# Substitutions in an antibody Fv against a cyanobacterial glutathione S-transferase family protein

Target, a glutathione S-transferase family protein from Cyanophyceae (possibly one domain): MNQWVLFANATLGLGLFLEDRRDREMPRLLTPLNDILSEQPFLTGSELTVADVAVASYLYFAKLLLPIDFSDYPAVESYLERLSQRPAFRKTLGQR

Starting Fv, with heavy (H:) and light (L:) chains each numbered sequentially: VH: EVQLVESGGGLVQPGGSLRLSCAASGFTIYDYSIHWVRQAPGKGLEWVASILLKYGRTYYADSVKGRFTISADTSKNTAYLQMNSLRAEDTAVYYCARGVLDIGPFGGIYFDYWGQGTLVTVSS VL: DIQMTQSPSSLSASVGDRVTITCRASQSFDGPVAWYQQKPGKAPKLLIYSDDTLQSGVPSRFSGSRSGTDFTLTISSLQPEDFATYYCQQTDLRTMTLTFGQGTKVEIK

Predicted structure:
């Protein structure tokens, strides 16, 4: 759980949002995420956790703001769709 | 001092066009987002359009898609709203606002500085 | 798209009263809420961002909170300068659309 939060804030955010690194970092960051999410619905298993909040938040911003094609990462796309349909993402985790 | 000054409002007939300007000072529009928010007489606030120059992105409310175009000129530190095919329901005070984009968990956009607004009246 | 519903639509209160305005999001994914104050003939002014963070220069009698999909602006002791209309606002991160509540008018009794 804490490893995923650190990954999101220190690695995923920087790797995707620094333009000069994105083309090289995107496969390195998204391929492992796609592999995990091909086998389970959420990052730590069958349940939504704060790991998903942290990682999905950066992926939503990346999809929305950046010229990124997620078509090579279909499990990541499915994951973001599953999360967008859940009631009150923050309320579910109790995060503030 | 951060300032946003709108101009270009006026009276226009249905089907007409206007171009609004938002001159910014005290910050660089490349580093922030610029947004247009309108308010029809006696009504609430309605978001219209956004430009995020750092990311090369523009976004529009459904009510104006295909008719309005937001743009910017960084050398003049000015954003624009080109409004075409105007309708009576576009009658409003148009504000420009500086957006702060907070990327990350629980991130979003909020408007920390607003201009004074410019009135657009669409009437026969 | 997200709809933001404010309640009440208007209220009357006396100086010194505690005032509470609620904003409710209609959908499951939500971002943080910001609150704005608008006086007649003036532009809106940011009061609160990120649900509960006070903008610089805003008096400490203003506070924000969140409980699930319900967001609350509280004025602990209403002052004469607080008569205004208040708006909540949210970003829909799925589409990058920005939505305001319909507003709550606070009037002096």
């Amino acid at each position: 759980m804490n490893q995923w939060v650190l990954f999101a804030n220190a690695t995923l955010g920087l790797g995707l949002f620094l333009e000069d690194r994105r083309d090289r970092e995107m496969p390195r960051l998204l391929t492992p995420l796609n592999d995990i999410l091909s086998e389970q619905p959420f990052l730590t298993g069958s349940e939504l956790t704060v790991a998903d909040v942290a990682v999905a938040s950066y992926l939503y911003f990346a999809k929305l703001l950046l010229p990124i094609d997620f078509s090579d990462y279909p499990a990541v796309e499915s994951y973001l769709e599953r999360l967008s349909q859940r009631p009150a993402f923050r309320k579910t985790l109790g995060q503030r | 001092e951060v300032q946003l000054v709108e101009s270009g409002g006026g009276l226009v007939q249905p089907g007409g066009s206007l171009r609004l300007s938002c001159a910014a000072s005290g910050f660089t529009i490349y580093d922030y987002s610029i947004h247009w928010v309108r308010q029809a007489p006696g009504k609430g606030l309605e978001w219209v359009a956004s430009i995020l120059l750092k990311y090369g992105r523009t976004y529009y409310a459904d009510s104006v898609k295909g008719r309005f175009t937001i743009s910017a000129d960084t050398s003049k530190n000015t954003a624009y709203l080109q409004m075409n095919s105007l309708r009576a329901e576009d009658t409003a005070v148009y504000y420009c606002a500086r957006g702060v984009l907070d990327i990350g968990p629980f991130g979003g956009i909020y408007f920390d500085y607003w201009g004074q607004g410019t009135l657009v009246t669409v009437s026969s | 798209d997200i709809q933001m519903t404010q309640s009440p639509s208007s209220l009357s209160a006396s100086v010194g009263d505690r005032v509470t305005i609620t904003c409710r999001a209609s959908q499951s994914f939500d971002g943080p809420v910001a609150w704005y104050q608008q006086k007649p003939g003036k532009a809106p002014k940011l009061l609160i961002y990120s649900d509960d963070t006070l903008q610089s220069g805003v008096p400490s009698r203003f506070s924000g909170s969140r409980s699930g999909t319900d967001f609350t602006l509280t004025i602990s002791s209403l002052q004469p300068e607080d008569f205004a209309t208040y708006y909540c606002q949210q970003t829909d991160l799925r589409t990058m659309t920005l939505t305001f509540g319909q507003g709550t008018k606070v009037e002096i009794k």

All structures and outcomes here are computed predictions, and real binding may differ.

## Step 1: H:Pro105 to Asn, L:Arg94 to Glu

In CDR-H3, H:Pro105 rests on the target's Ser57 and Tyr58 (target residues carry no prefix). In CDR-L3, L:Arg94 hydrogen-bonds to the Ser84 backbone. Once both substitutions are in, predicted affinity is higher, and this variant becomes the reference, the best design so far.

The pose shifts. The backbone of H:Asn105 hydrogen-bonds to Ser57, plausibly using the amide hydrogen that proline lacks, while L:Glu94 only grazes Tyr60 and Leu64. H:Phe106 gains Ala56, Ser57 and Tyr60, though H:Tyr59 loses Leu64.

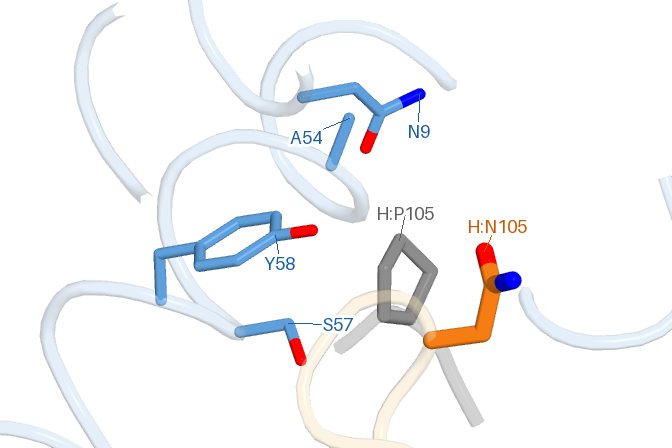
H:Pro105 to Asn near Ser57 and Tyr58, with the old side chain gray, the new one orange and target residues blue. Dashes in these pictures mark polar contacts in a single prediction; the discussion ignores those that don't recur across predictions.

## Step 2: H:Gly108 to Gln, L:Leu93 to Lys

H:Gly108 has no lasting contact. L:Leu93 lies against Phe61 and Arg90, its backbone bonded to Tyr60. The variant is predicted to bind worse and is dropped.

H:Gln108 finds no partner. L:Lys93 keeps Phe61 and the bond, but H:Phe106 loses its recent gains, which may explain the decline.

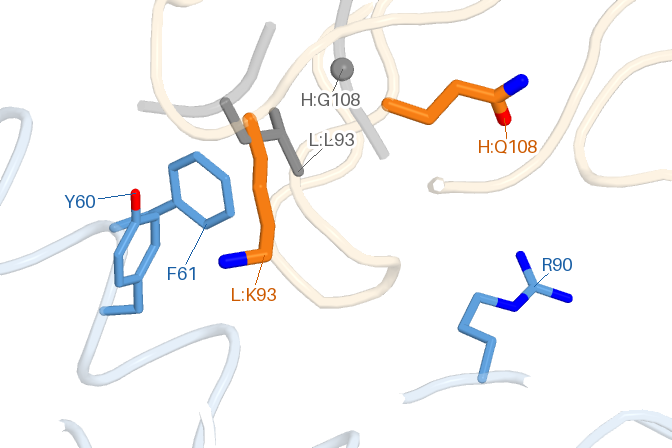
L:Leu93 to Lys and H:Gly108 to Gln, with Tyr60, Phe61 and Arg90.

## Step 3: H:Ile103 to Leu, L:Asp52 to Tyr

H:Ile103 sits among Phe17, Tyr58 and Phe61, its backbone bonded to Ser57. L:Asp52, in CDR-L2, now lacks a stable partner. Judged against the reference, the modelled hold is far looser, so neither substitution is kept.

No reliable pose emerges, leaving the cause unclear.

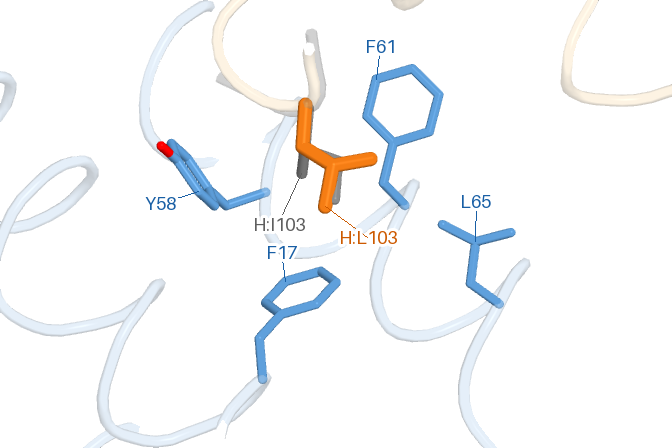
H:Ile103 to Leu among Phe17, Tyr58, Phe61 and Leu65.

## Step 4: H:Arg57 to Lys, L:Asp52 to Tyr

In CDR-H2, H:Arg57 leans on Leu65 and hydrogen-bonds to the backbones of Leu64 and Leu65. L:Asp52 remains unpaired. In silico, affinity improves, and the variant becomes the reference.

H:Lys57 keeps only the packing on Leu65, so those bonds seem dispensable. L:Tyr52 meets Arg96, and may help because aromatic rings pair well with arginine.

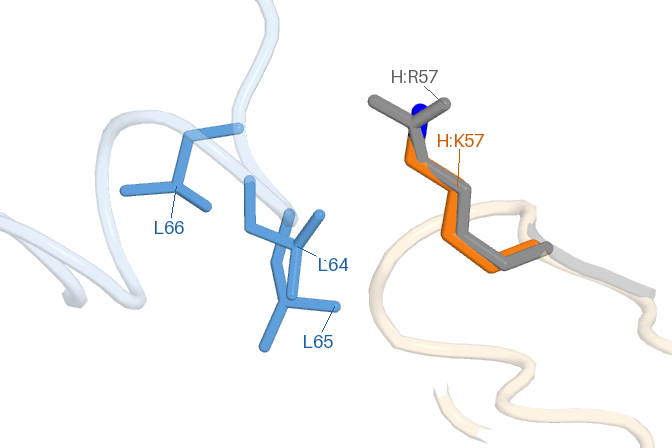
H:Arg57 to Lys beside Leu64, Leu65 and Leu66.

## Step 5: H:Ile103 to Leu, L:Pro32 to Tyr

H:Ile103 occupies its aromatic cluster, while L:Pro32, in CDR-L1, makes no regular contact. With these substitutions, the Fv is expected to bind about as before, and the reference stands.

H:Leu103 reproduces isoleucine's contacts, L:Tyr32 reaches Arg90, and L:Asp30 gains Ala88 and Phe89, without net benefit. Both substitutions from step 3 now appear tolerable in other combinations.

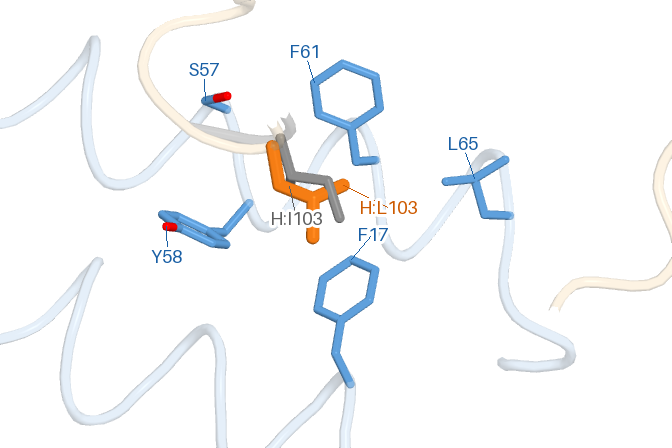
H:Ile103 to Leu with Phe17, Ser57, Tyr58 and Phe61.

## Step 6: H:Tyr55 to Trp, L:Pro32 to Ala

H:Tyr55, in CDR-H2, covers Phe17, Leu65 and Leu66; L:Pro32 has no partner. With both replaced, predicted affinity is lower, and the variant is discarded.

H:Trp55 covers the same residues, and L:Ala32 brushes Arg90. The bulkier ring may fit less comfortably, but the contacts do not show why.

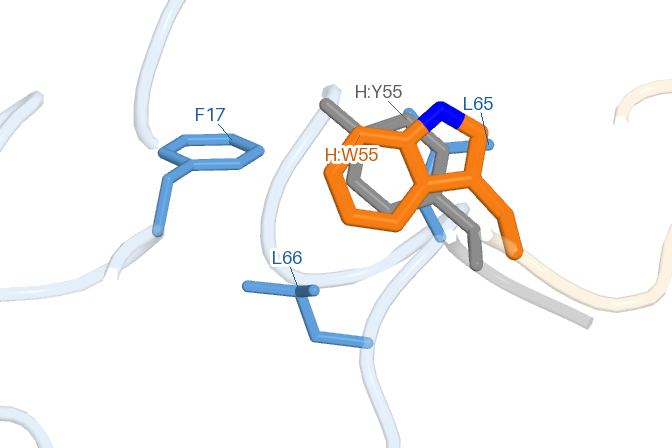
H:Tyr55 to Trp against Phe17, Leu65 and Leu66.

## Step 7: H:Gly107 to Ile, L:Asp30 to Glu

H:Gly107, in CDR-H3, makes no persistent contact, and L:Asp30 just reaches Arg90. The variant is computed to bind far worse and is set aside.

Its placement is uncertain. Glycine permits backbone angles that branched isoleucine resists, so the loop may be distorted, although the glutamate could also contribute.

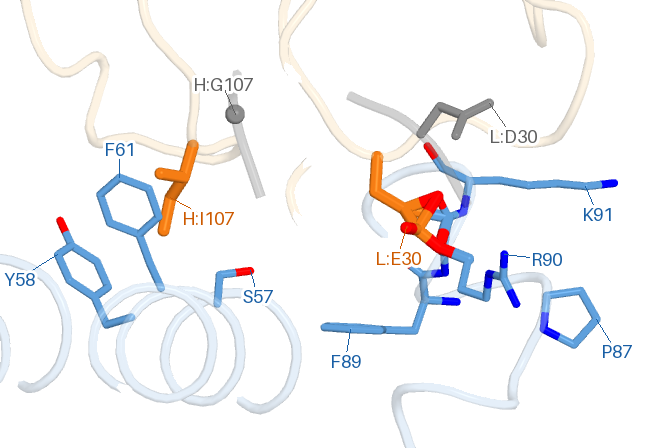
L:Asp30 to Glu and H:Gly107 to Ile, with Ser57, Phe61 and Arg90.

## Step 8: H:Asp102 to Glu, L:Asp30 to Asn

H:Asp102 grazes Phe61, and L:Asp30 grazes Arg90. Relative to the reference, the predicted hold is much looser, and neither substitution stays.

Both faint contacts persist, but H:Asn105 loses its Ser57 bond and H:Phe106 loses Ala56 and Tyr60. CDR-H3 may be unsettled, and neutralizing the aspartate near Arg90 may add to the cost.

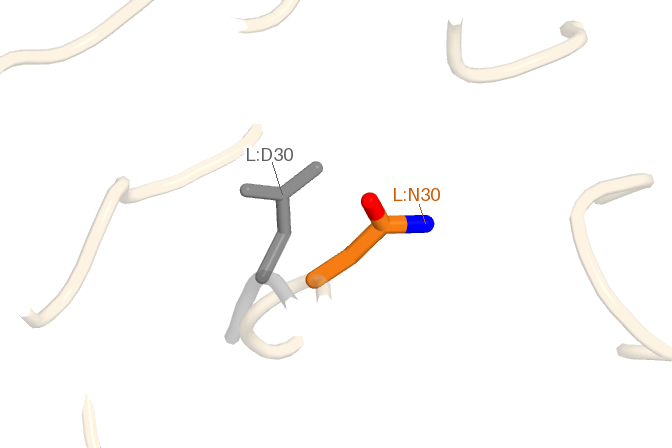
Close-up of L:Asp30 to Asn, with no target residue near enough to draw.

## Step 9: H:Asp102 to Glu, L:Asp51 to Gln

H:Asp102 lies lightly on Phe61, and L:Asp51, in CDR-L2, currently has no consistent partner. In silico, affinity declines sharply, so the reference is unchanged.

The contacts look the same and offer no explanation. Sharing H:Glu102 with step 8 casts suspicion on it, but both variants also remove a light-chain acid near Arg90.

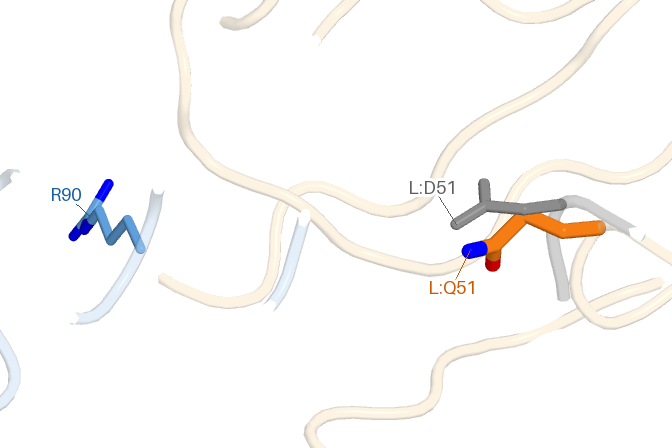
L:Asp51 to Gln near Arg90.

## Step 10: H:Phe106 to Arg, L:Gly31 to Asn

H:Phe106 nestles among Val53, Ala56, Ser57, Tyr60 and Phe89, its backbone bonded to Ser57. L:Gly31 has no regular contact. With this pair, the Fv is predicted to bind far less avidly, and the pair is dropped.

The model finds no convincing pose. Burying a charge in a largely nonpolar pocket is a likely cause.

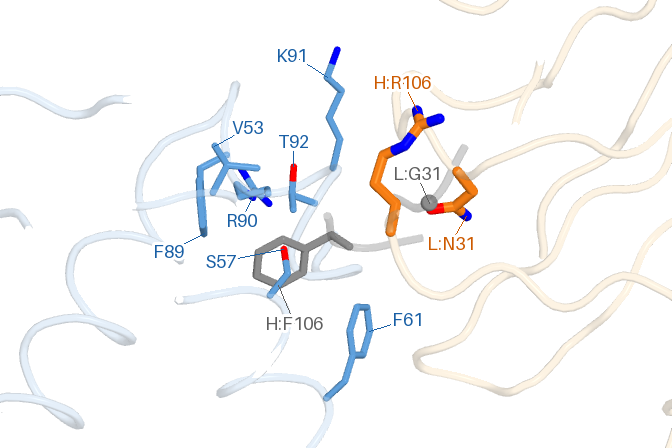
H:Phe106 to Arg and L:Gly31 to Asn, with Val53, Ser57, Phe89 and Arg90.

## Step 11: H:Ile103 to Tyr, H:Phe106 to Met

These residues fill the Phe17 cluster and the Val53 pocket, respectively. Once both are replaced, expected affinity is much lower, and the reference remains.

No pose is dependable. Tyrosine may crowd the cluster, or flexible methionine may fill the pocket less well than a ring.

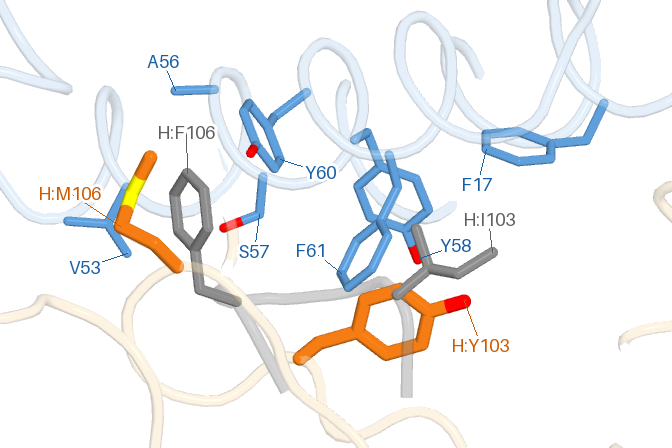
H:Phe106 to Met and H:Ile103 to Tyr, with Phe17, Val53, Tyr60 and Phe61.

## Step 12: H:Ile103 to Leu, H:Gly104 to Val, H:Phe111 to Leu, L:Pro32 to Tyr

H:Ile103 sits in its cluster, H:Gly104 skims Ser57 and Tyr58, and H:Phe111 and L:Pro32 have no stable contact. The variant is predicted to bind better and becomes the reference.

H:Leu103 keeps its contacts, H:Val104 also brushes Asn9, and H:Leu111 stays clear. L:Tyr32 lies on Arg90 and hydrogen-bonds to Arg96. Step 5 lacked only H:Val104 and H:Leu111, so one or both probably make the difference, perhaps by shaping CDR-H3.

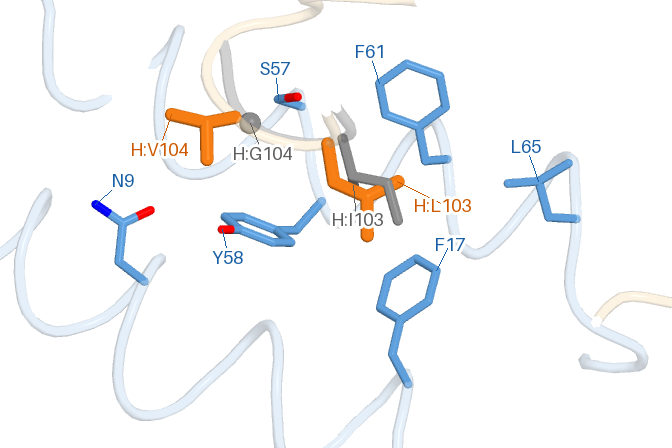
H:Ile103 to Leu and H:Gly104 to Val, with Asn9, Phe17, Ser57 and Tyr58.

## Step 13: H:Tyr55 to Lys, H:Gly107 to Thr

H:Tyr55 covers Phe17, Leu65 and Leu66, and H:Gly107 now skims Phe61. Against the reference, the computed hold is far looser, and the variant is discarded.

It has no trustworthy pose. Lysine probably suits the greasy patch poorly, and threonine, like isoleucine in step 7, may strain the loop.

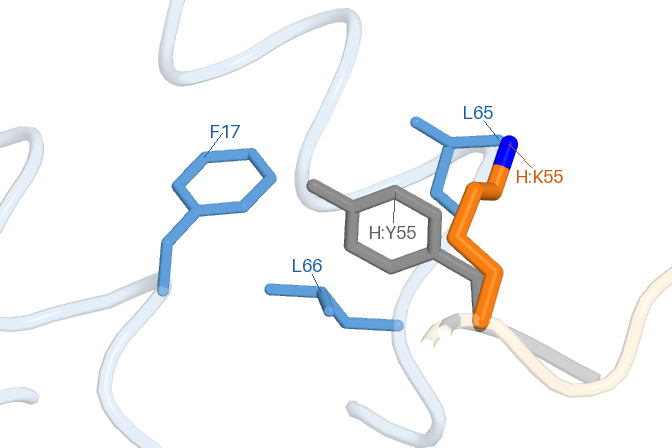
H:Tyr55 to Lys, laid onto the reference pose beside Phe17, Leu65 and Leu66.

## Step 14: H:Leu103 to Ile, L:Tyr52 to Asp

Both substitutions restore starting residues. H:Leu103 contacts the aromatic cluster, while L:Tyr52 no longer holds a partner. In silico, affinity declines, so leucine and tyrosine stay.

H:Ile103 makes the same contacts and L:Asp52 makes none, so the interface does not account for the loss.

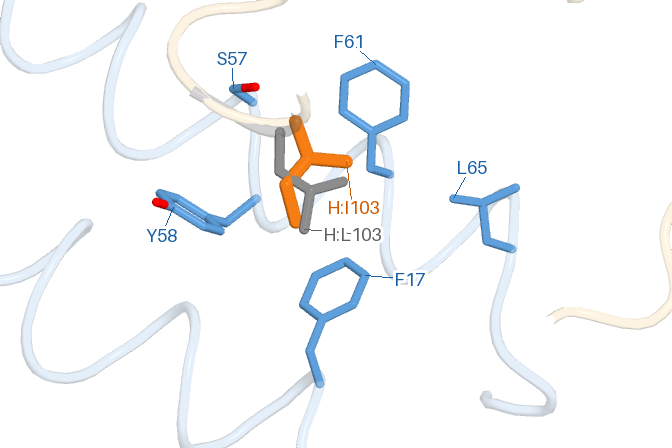
H:Leu103 to Ile with Phe17, Ser57, Tyr58 and Phe61.

## Step 15: H:Leu103 to Gln, H:Phe106 to Leu, L:Phe29 to Tyr, L:Leu93 to Arg

H:Leu103 and H:Phe106 fill their hydrophobic sites, L:Phe29 touches Leu83, Ser84 and Phe89, and L:Leu93 rests on Phe61. With these substitutions, the Fv is expected to bind far less avidly, and none is retained.

No credible pose results. Added polarity and the loss of the H:Phe106 ring are plausible causes that cannot be separated.

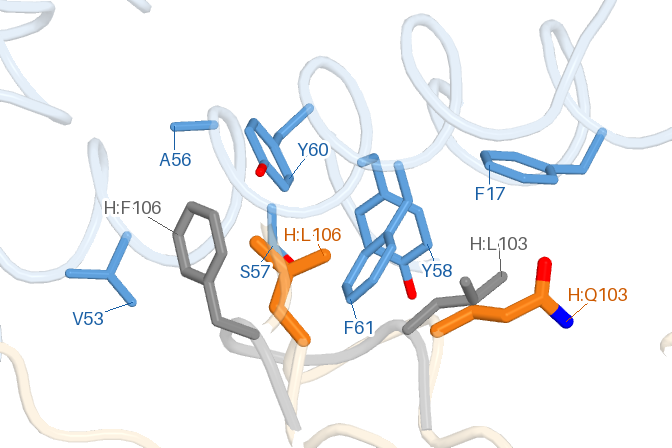
H:Phe106 to Leu and H:Leu103 to Gln, laid onto the reference pose with Phe17, Val53, Tyr60 and Phe61.

## Step 16: L:Gly31 to Pro, L:Tyr52 to Phe

L:Gly31 now grazes Arg90, and L:Tyr52 has no lasting contact. Once both substitutions are in, predicted affinity is higher, and the variant becomes the reference.

Neither new residue engages the target steadily. However, L:Ser28 packs against Ser84, and L:Asp30 gains Ala88 and a bond to the Arg90 backbone. Proline may stiffen CDR-L1 in a useful shape, though its effect is not isolated.

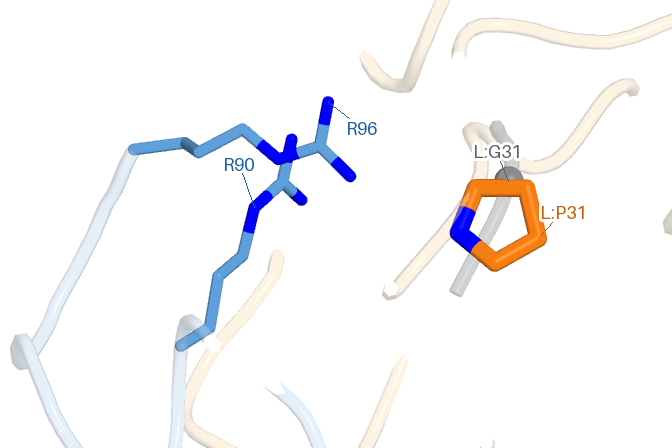
L:Gly31 to Pro near Arg90 and Arg96.

## The resulting design

The best design overall combines steps 1, 4, 12 and 16. It is predicted to bind far better than the start, with a confidently modelled interface.

Final Fv: VH: EVQLVESGGGLVQPGGSLRLSCAASGFTIYDYSIHWVRQAPGKGLEWVASILLKYGKTYYADSVKGRFTISADTSKNTAYLQMNSLRAEDTAVYYCARGVLDLVNFGGIYLDYWGQGTLVTVSS VL: DIQMTQSPSSLSASVGDRVTITCRASQSFDPYVAWYQQKPGKAPKLLIYSDFTLQSGVPSRFSGSRSGTDFTLTISSLQPEDFATYYCQQTDLETMTLTFGQGTKVEIK

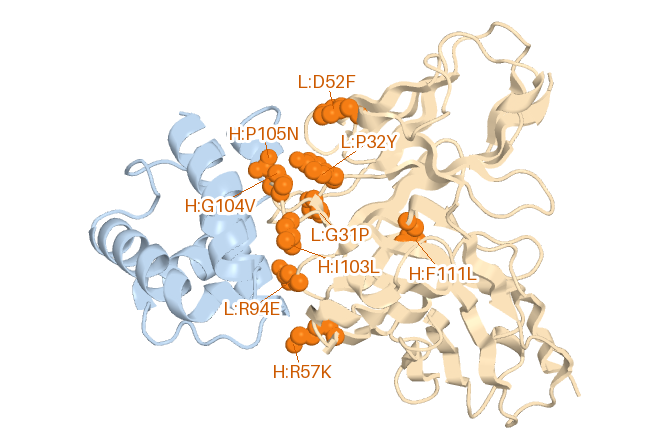
The final complex, with the target pale blue, the binder pale orange and side chains that differ from the start as orange spheres.

## What this target wants from a binder

The predictions favor a hydrophobic core supplied by CDR-H3: leucine at H:103 against Phe17, Tyr58 and Phe61, and phenylalanine at H:106 between Val53, Ala56, Tyr60 and Phe89. Both residues, along with H:Asn105, bond to Ser57 through their backbones. Around them, H:Tyr55 and H:Lys57 cover Leu65, L:Leu93 covers Phe61, and L:Phe29 meets Leu83 and Phe89.

At the charged edge, the predictions favor aspartates at L:30 and L:51, which form salt bridges with Arg90 in the final model, with L:Tyr32 packed against that arginine. L:Pro31 and an aromatic L:52 accompany gains without steady contacts of their own.

They disfavor charged or polar replacements at the hydrophobic positions, branched residues at H:Gly107, lengthening H:Asp102, and removing the acids near Arg90. Because substitutions always came in groups, these preferences remain inferences.